User: The target is the flagellar protein FlgN from Oscillospiraceae.

Target sequence: MEQLFRSYLELLRSIVSNLERLTKLVHRKIEVAQTDDLEALHEILNEEQALALAFRGQEQKRLNLLQELGLSEVPLGQLAAYFPAEMKDAVRQTAAELTEQYRAYRNGAQVARGILEHNLREVDRVLAALNADSTGSSAPVPQAPSAKTDFRV

Starting binder: MEEREEELEELLEELDSLEEEYEELFEEVSSSGDGDDVDEVRLAFSLAKAMIFDEVFEYILKYIFGSV

Structure prediction before any mutation:
């Protein structure tokens, strides 16, 4: 039981670390998207793929540990109440840090989305104009993914 | 949970589908021999992939913090 609590705290700390990495990557993505640097963008995409796999694994571990602790219904901000007394301050600090880093990520991701959508529309416009010069119409059509995907209603 | 895994799998499948579309268009444009068009196709698909990854991260992270 106490080892499960320690494992959960260590996992939260690793999630904070990866979220800091993601936030820096988002800011770099904004800069690279504005310069059309394809090689740098490719490197960013490779790192995003690695981070996505890492977060997916970390979240699964987080849910499994909460299940083993019997705390699956407890929100992140309330978990410290259930931890051993000597760990409560560390859990509170780590949860606060995680929340702050998530807010920083969300702010950066909102900016990145606007810039990426704009740049994609400009590239599509150029490609459509090039096709109109030669034949009339055929858009290469990578479409920006919908933010409102209908996975489940 | 199982519902969350299905929604994430659908986003990852969308990413795979985008890769397939890219490869088809890249082959078509490359055979025409215009390097500027090839670069524009690469840029468009890279930007689209970057946007899908933003959705993947937002999806994964929102379950840690919950949504209203």
């Amino acid at each position: 039981m106490e080892q499960l609590f320690r494992s959960y705290l260590e996992l939260l700390r690793s999630i904070v670390s990866n979220l800091e990495r993601l936030t820096k990557l988002v800011h770099r993505k904004i800069e690279v998207a504005q310069t059309d640097d394809l090689e740098a963008l490719h490197e960013i995409l490779n790192e995003e793929q690695a981070l996505a796999l890492a977060f997916r694994g970390q979240e699964q571990k987080r849910l499994n540990l909460l299940q083993e602790l019997g705390l699956s219904e407890v929100p992140l901000g309330q978990l410290a109440a259930y931890f051993p007394a000597e760990m409560k301050d560390a859990v509170r600090q780590t949860a606060a840090e995680l929340t702050e880093q998530y807010r920083a990520y969300r702010n950066g991701a909102q900016v990145a989305r606007g810039i990426l959508e704009h740049n994609l529309r400009e590239v599509d416009r150029v490609l459509a104009a090039l096709n109109a010069d030669s034949t009339g119409s055929s858009a290469p059509v990578p479409q920006a993914p919908s933010a409102k995907t209908d996975f489940r209603v | 949970m199982e519902e969350r895994e299905e929604e994430l799998e659908e986003l990852l499948e969308e990413l795979d589908s985008l890769e397939e579309e890219y490869e088809e268009l890249f082959e078509e444009v490359s055979s025409s021999g215009d390097g500027d068009d090839v670069d524009e196709v690469r840029l468009a698909f890279s930007l689209a992939k970057a946007m899908i990854f933003d959705e993947v991260f937002e999806y994964i992270l929102k379950y840690i913090f919950g949504s209203v």

Expert: All structures and effects described here come from computation, not from experiment.

User: What happens to binding when the binder carries S46L?

Expert: Predicted binding stays level. Serine touches only the target's L41, while leucine also reaches L38, H42 and L45. Elsewhere, binder R4 loses target L63. The wider contact brings no clear gain, and the parent stays.

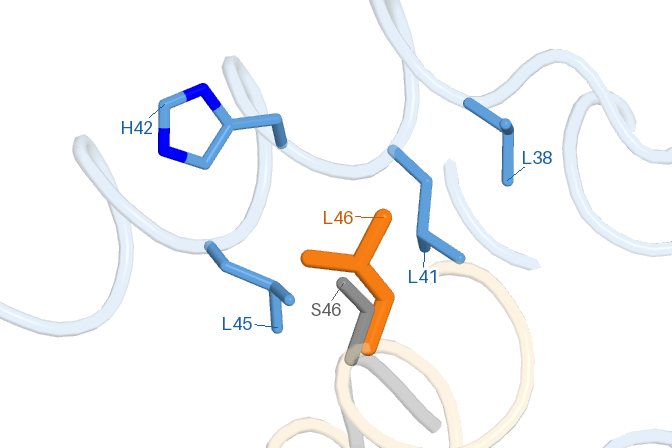
S46L beside target L38, L41, H42 and L45, with the old side chain gray, the new one orange and target residues blue. The close-ups each come from a single predicted structure, whose polar contacts are dashed; a bond that most other predictions lack is treated as absent in the text.

User: Is the L12V, D39V, L61D variant predicted to bind more strongly?

Expert: No, it is predicted to bind more weakly, has no reliable pose and is dropped. In the parent, L61 nestles among the target's L19, F55, Y102 and Y105. Burying a charge there is probably costly, although the other two mutations may contribute.

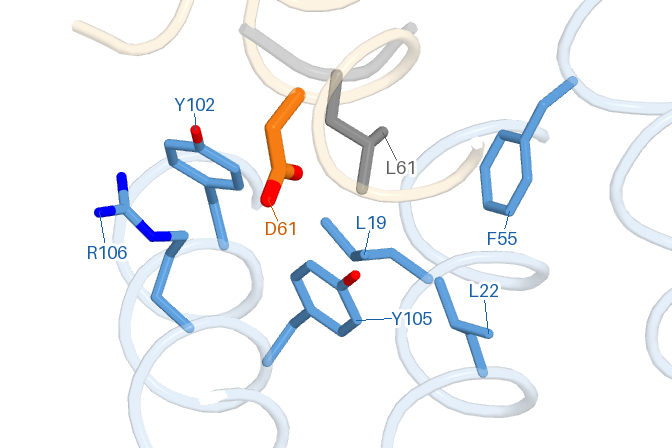
L61D laid onto the parent's pose, near target L19, F55, Y102 and Y105.

User: My colleague thinks R42M, A48V, F57N, Y63I binds more poorly than the parent. Is that true?

Expert: The predictions agree, and the parent stays. This variant cannot be placed with confidence either. The parent's F57 lies against target L22, E48, L51, A52 and F55, a largely nonpolar surface that a small, polar asparagine would cover poorly. That is a plausible cause, though it is not isolated.

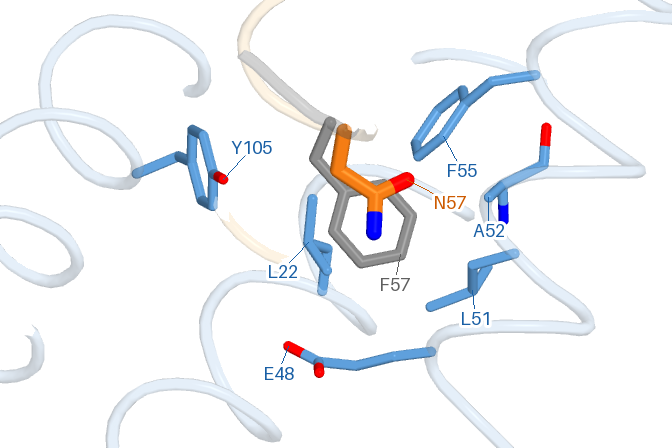
F57N with target L22, E48, L51, A52 and F55.

User: What do E7D and L11T do to binding?

Expert: Binding probably stays level, so neither is kept. The shorter aspartate loses the target's F151 and R152, and threonine only grazes its K148. Binder R4 and E5 also lose their salt bridges, suggesting that these first-helix contacts are dispensable.

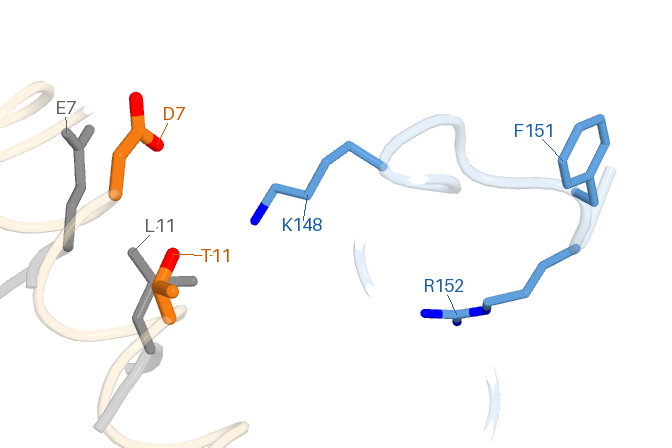
E7D and L11T with target K148, F151 and R152.

User: Is the A44R variant predicted to bind more strongly?

Expert: Yes, it is, and it becomes the parent. Alanine hardly reaches the target. Arginine lays its long chain along target L120, V123 and L127 and forms a salt bridge with D124. It seems well suited to a hydrophobic patch with an acid at its edge.

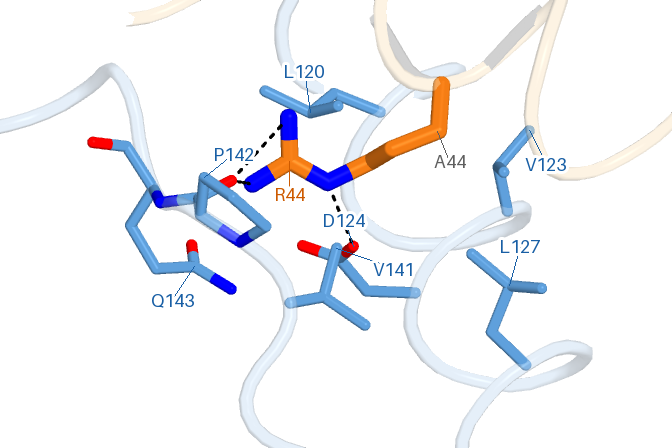
A44R with target L120, V123, D124 and L127.

User: Is my colleague right that D37I, I60V, F65L, S67K binds more poorly?

Expert: No, predicted binding is comparable, and the parent stays. I37 still touches target L130, and V60 holds target F55 but loses R56. L65 keeps the target's L98 and Y102 while giving up L76 and T99. K67 reaches target Y102 but sits near the like-charged R103, so gains and losses may cancel.

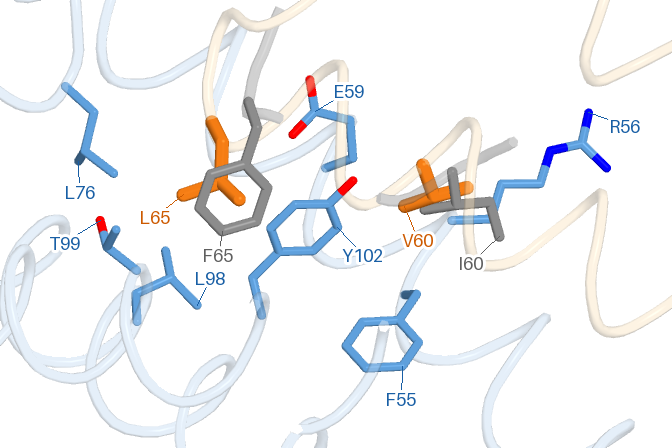
F65L and I60V with target F55, R56, L76, L98, T99 and Y102.

User: What happens to binding with L61F?

Expert: It probably stays level, and the leucine is retained. Phenylalanine keeps target L19, F55, Y102 and Y105 and adds L22. The pocket appears to accept either hydrophobic residue without rewarding extra bulk.

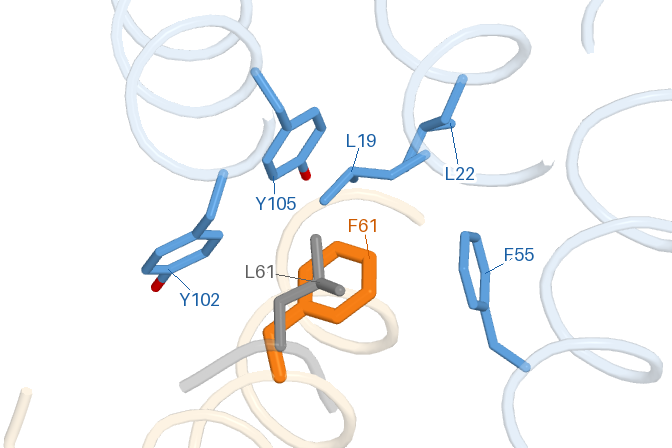
L61F with target L19, L22, F55, Y102 and Y105.

User: Is the E40N, V68N variant expected to bind more strongly?

Expert: Yes, stronger binding is predicted, making it the new parent. Position 40 shifts from target V126 and L127 to V123 and L127, while position 68 loses a faint contact with target P75. Removing a charge beside nonpolar residues may help, but the contacts offer no clear explanation.

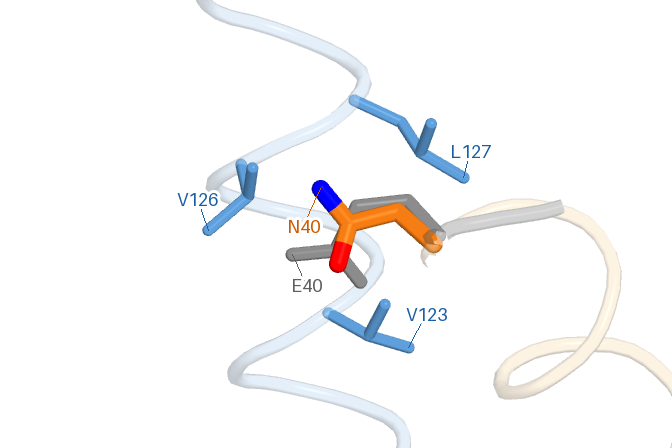
E40N with target V123, V126 and L127.

User: My colleague expects E5G, F53Q, E58W, S67I to bind more poorly. Is that so?

Expert: Yes, according to the prediction, and it is discarded. G5 loses a salt bridge to target R56. Q53 trades packing on target L45, E48, Q49 and A52 for hydrogen bonds to E48 and the L45 backbone. W58 rests on target R106, A109 and Q110, giving up the R106 salt bridge and a hydrogen bond to Y102. I67 adds contact with target Y102, apparently too little to compensate.

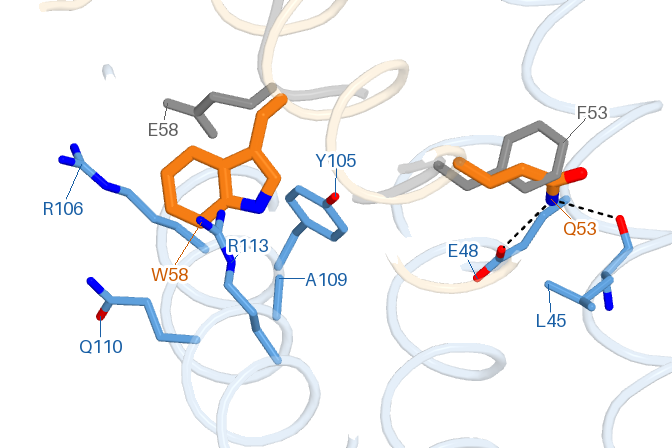
F53Q and E58W with target L45, E48, R106, A109 and Q110.

User: How does binding change with D39Y, I60Q and F65I?

Expert: It probably improves, and all three carry forward. Y39 and Q60 keep their contacts with target L38 and F55, respectively, and add hydrogen bonds to the target backbone at D36 and A52. I65 retains target L98 and Y102 but loses L76 and T99. The new hydrogen bonds may explain the gain, though no mutation is tested alone.

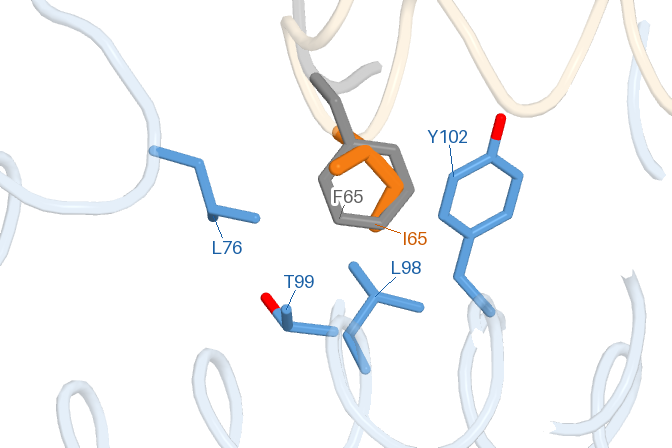
F65I with target L76, L98, T99 and Y102.

User: Is E5P, R44L, E58D, I65A predicted to bind more strongly?

Expert: No, weaker binding is predicted, so the parent stays. L44 still covers the hydrophobic patch but cannot pair with target D124, and A65 loses target L98. D58 gains a hydrogen bond to target Y105, while P5 could disturb the binder's first helix. The missing salt bridge is one likely contributor.

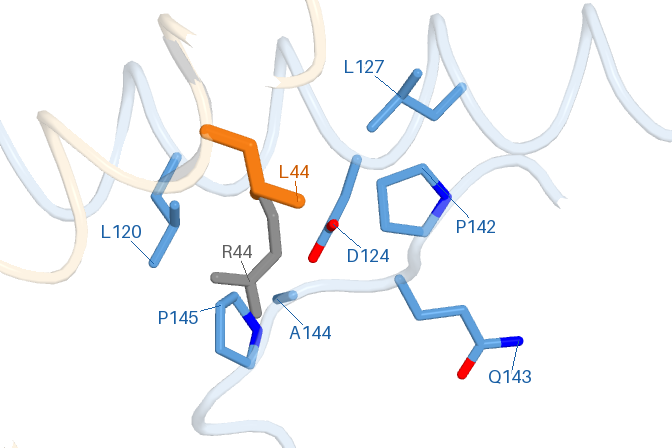
R44L with target L120, D124, L127 and P142.

User: Is it true, as my colleague thinks, that L12E, R44S, F53T, Q60I binds more poorly?

Expert: Yes, it is predicted to be far weaker and is set aside. S44 hydrogen-bonds to target D124 but loses arginine's packing and charge. T53 touches only target E48, and I60 cannot hydrogen-bond to the target's A52 backbone. These losses seem to outweigh E12's new salt bridge to target R56.

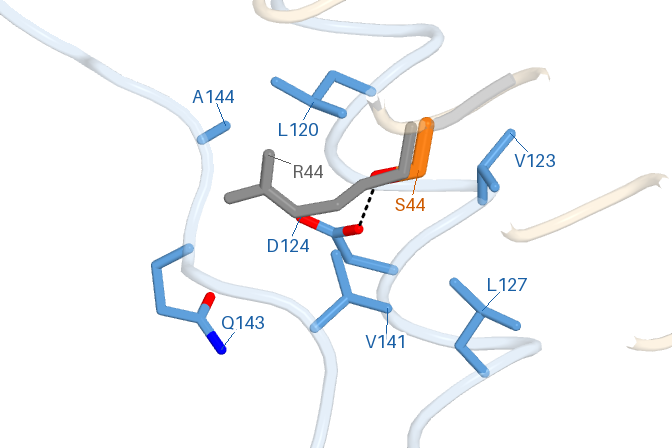
R44S with target L120, V123, D124 and L127.

User: What happens when the binder carries D36E?

Expert: Binding probably stays level, and the parent is unchanged. Neither acid makes lasting contact with the target, so the extra length likely matters little.

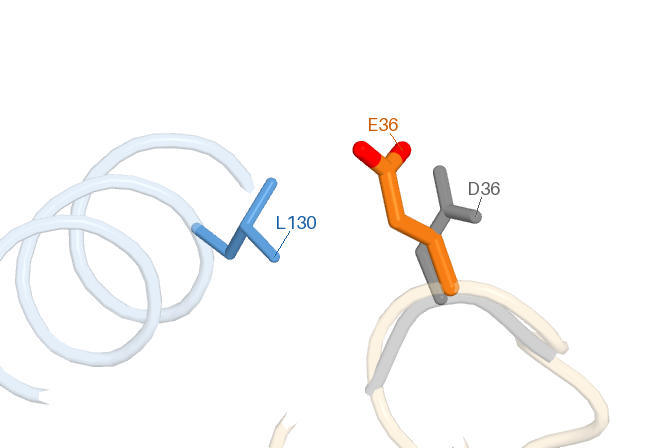
D36E with target L130.

User: Is the D37L, A48L, A50S, M51F variant predicted to bind more strongly?

Expert: Yes, it is, and it takes over as parent. F51 keeps methionine's contacts with target L116 and E117 and adds R113, L120 and F151. L48 also reaches target F151, and L37 stays on target L130. S50 swaps contact with target L116 for a hydrogen bond to K29, and binder D54 gains a salt bridge to target R113. Fuller packing and polar pairing may both contribute.

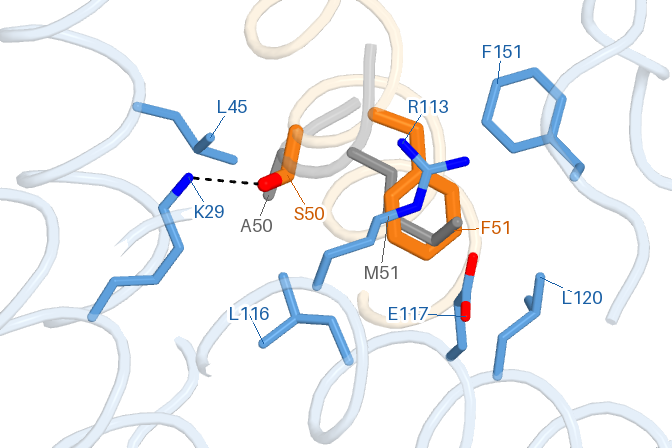
M51F and A50S with target K29, R113, L116, E117, L120 and F151.

User: My colleague suspects that S46L with F53L binds more poorly. Does it?

Expert: No, it is predicted to bind more strongly and becomes the parent. L46 again spans target L38, L41, H42 and L45. Position 53 moves from target E48 and Q49 to L45 and Q49, and binder K49 gains a hydrogen bond to target Q49. S46L alone made no clear difference earlier, so the gain may come from F53L, the pairing or the changed background.

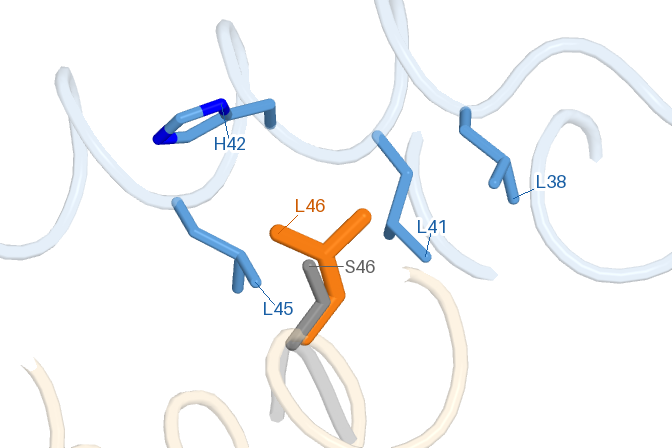
S46L with target L38, L41, H42 and L45.

User: What do E9L, E21F, D34E and L53Y do to binding?

Expert: Binding probably deteriorates, so the parent stays. L9 loses the salt bridge to target R56, and binder E5 and L8 also let go of that arginine. Y53 leaves target L45 for E48 and A52, keeping Q49. F21 and E34 make no stable target contact. The losses at the target's R56 and L45 are both plausible causes.

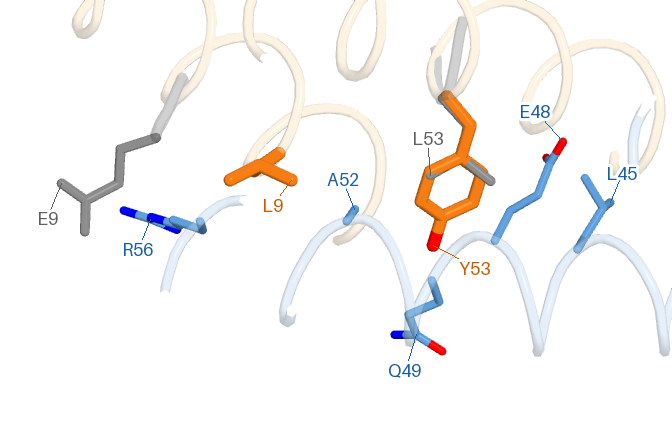
L53Y and E9L with target L45, E48, Q49, A52 and R56.

User: Which design is best overall?

Expert: The variant that adds S46L and F53L. It also carries D37L, D39Y, E40N, A44R, A48L, A50S, M51F, I60Q, F65I and V68N. Its interface is modelled with confidence, and it is predicted to bind far better than the starting binder.

Final sequence: MEEREEELEELLEELDSLEEEYEELFEEVSSSGDGDLVYNVRLRFLLLKSFILDEVFEYQLKYIIGSN

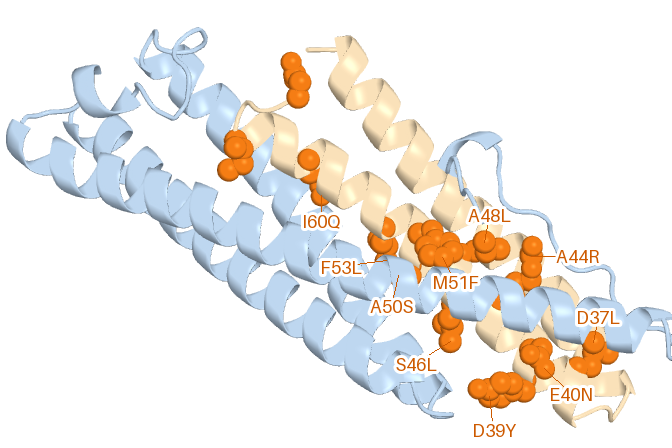
The final complex, with the target pale blue, the binder pale orange and side chains that differ from the start as orange spheres.

User: What does this target want from a binder?

Expert: The predictions favor a hydrophobic face on the binder's second helix. F57 and leucine or phenylalanine at 61 fill the region around target L22, F55 and Y105, with I65 against target L98 and Y102. Leucines at 46 and 53 flank target L45, while L47 and F51 cover target L116 and L120.

Around that face, they favor polar side chains with partners. The best-supported case is R44, which both packs and pairs with target D124. Evidence is less direct for S50 with target K29, D54 with target K29 and R113, E58 with target R106, and Y39 and Q60 with the target backbone.

The predictions discourage a charge at 61, small polar residues at 53 or 57, alanine at 65 and giving up arginine at 44, although each of these appears only alongside other mutations. Extra contacts alone do not guarantee stronger predicted binding.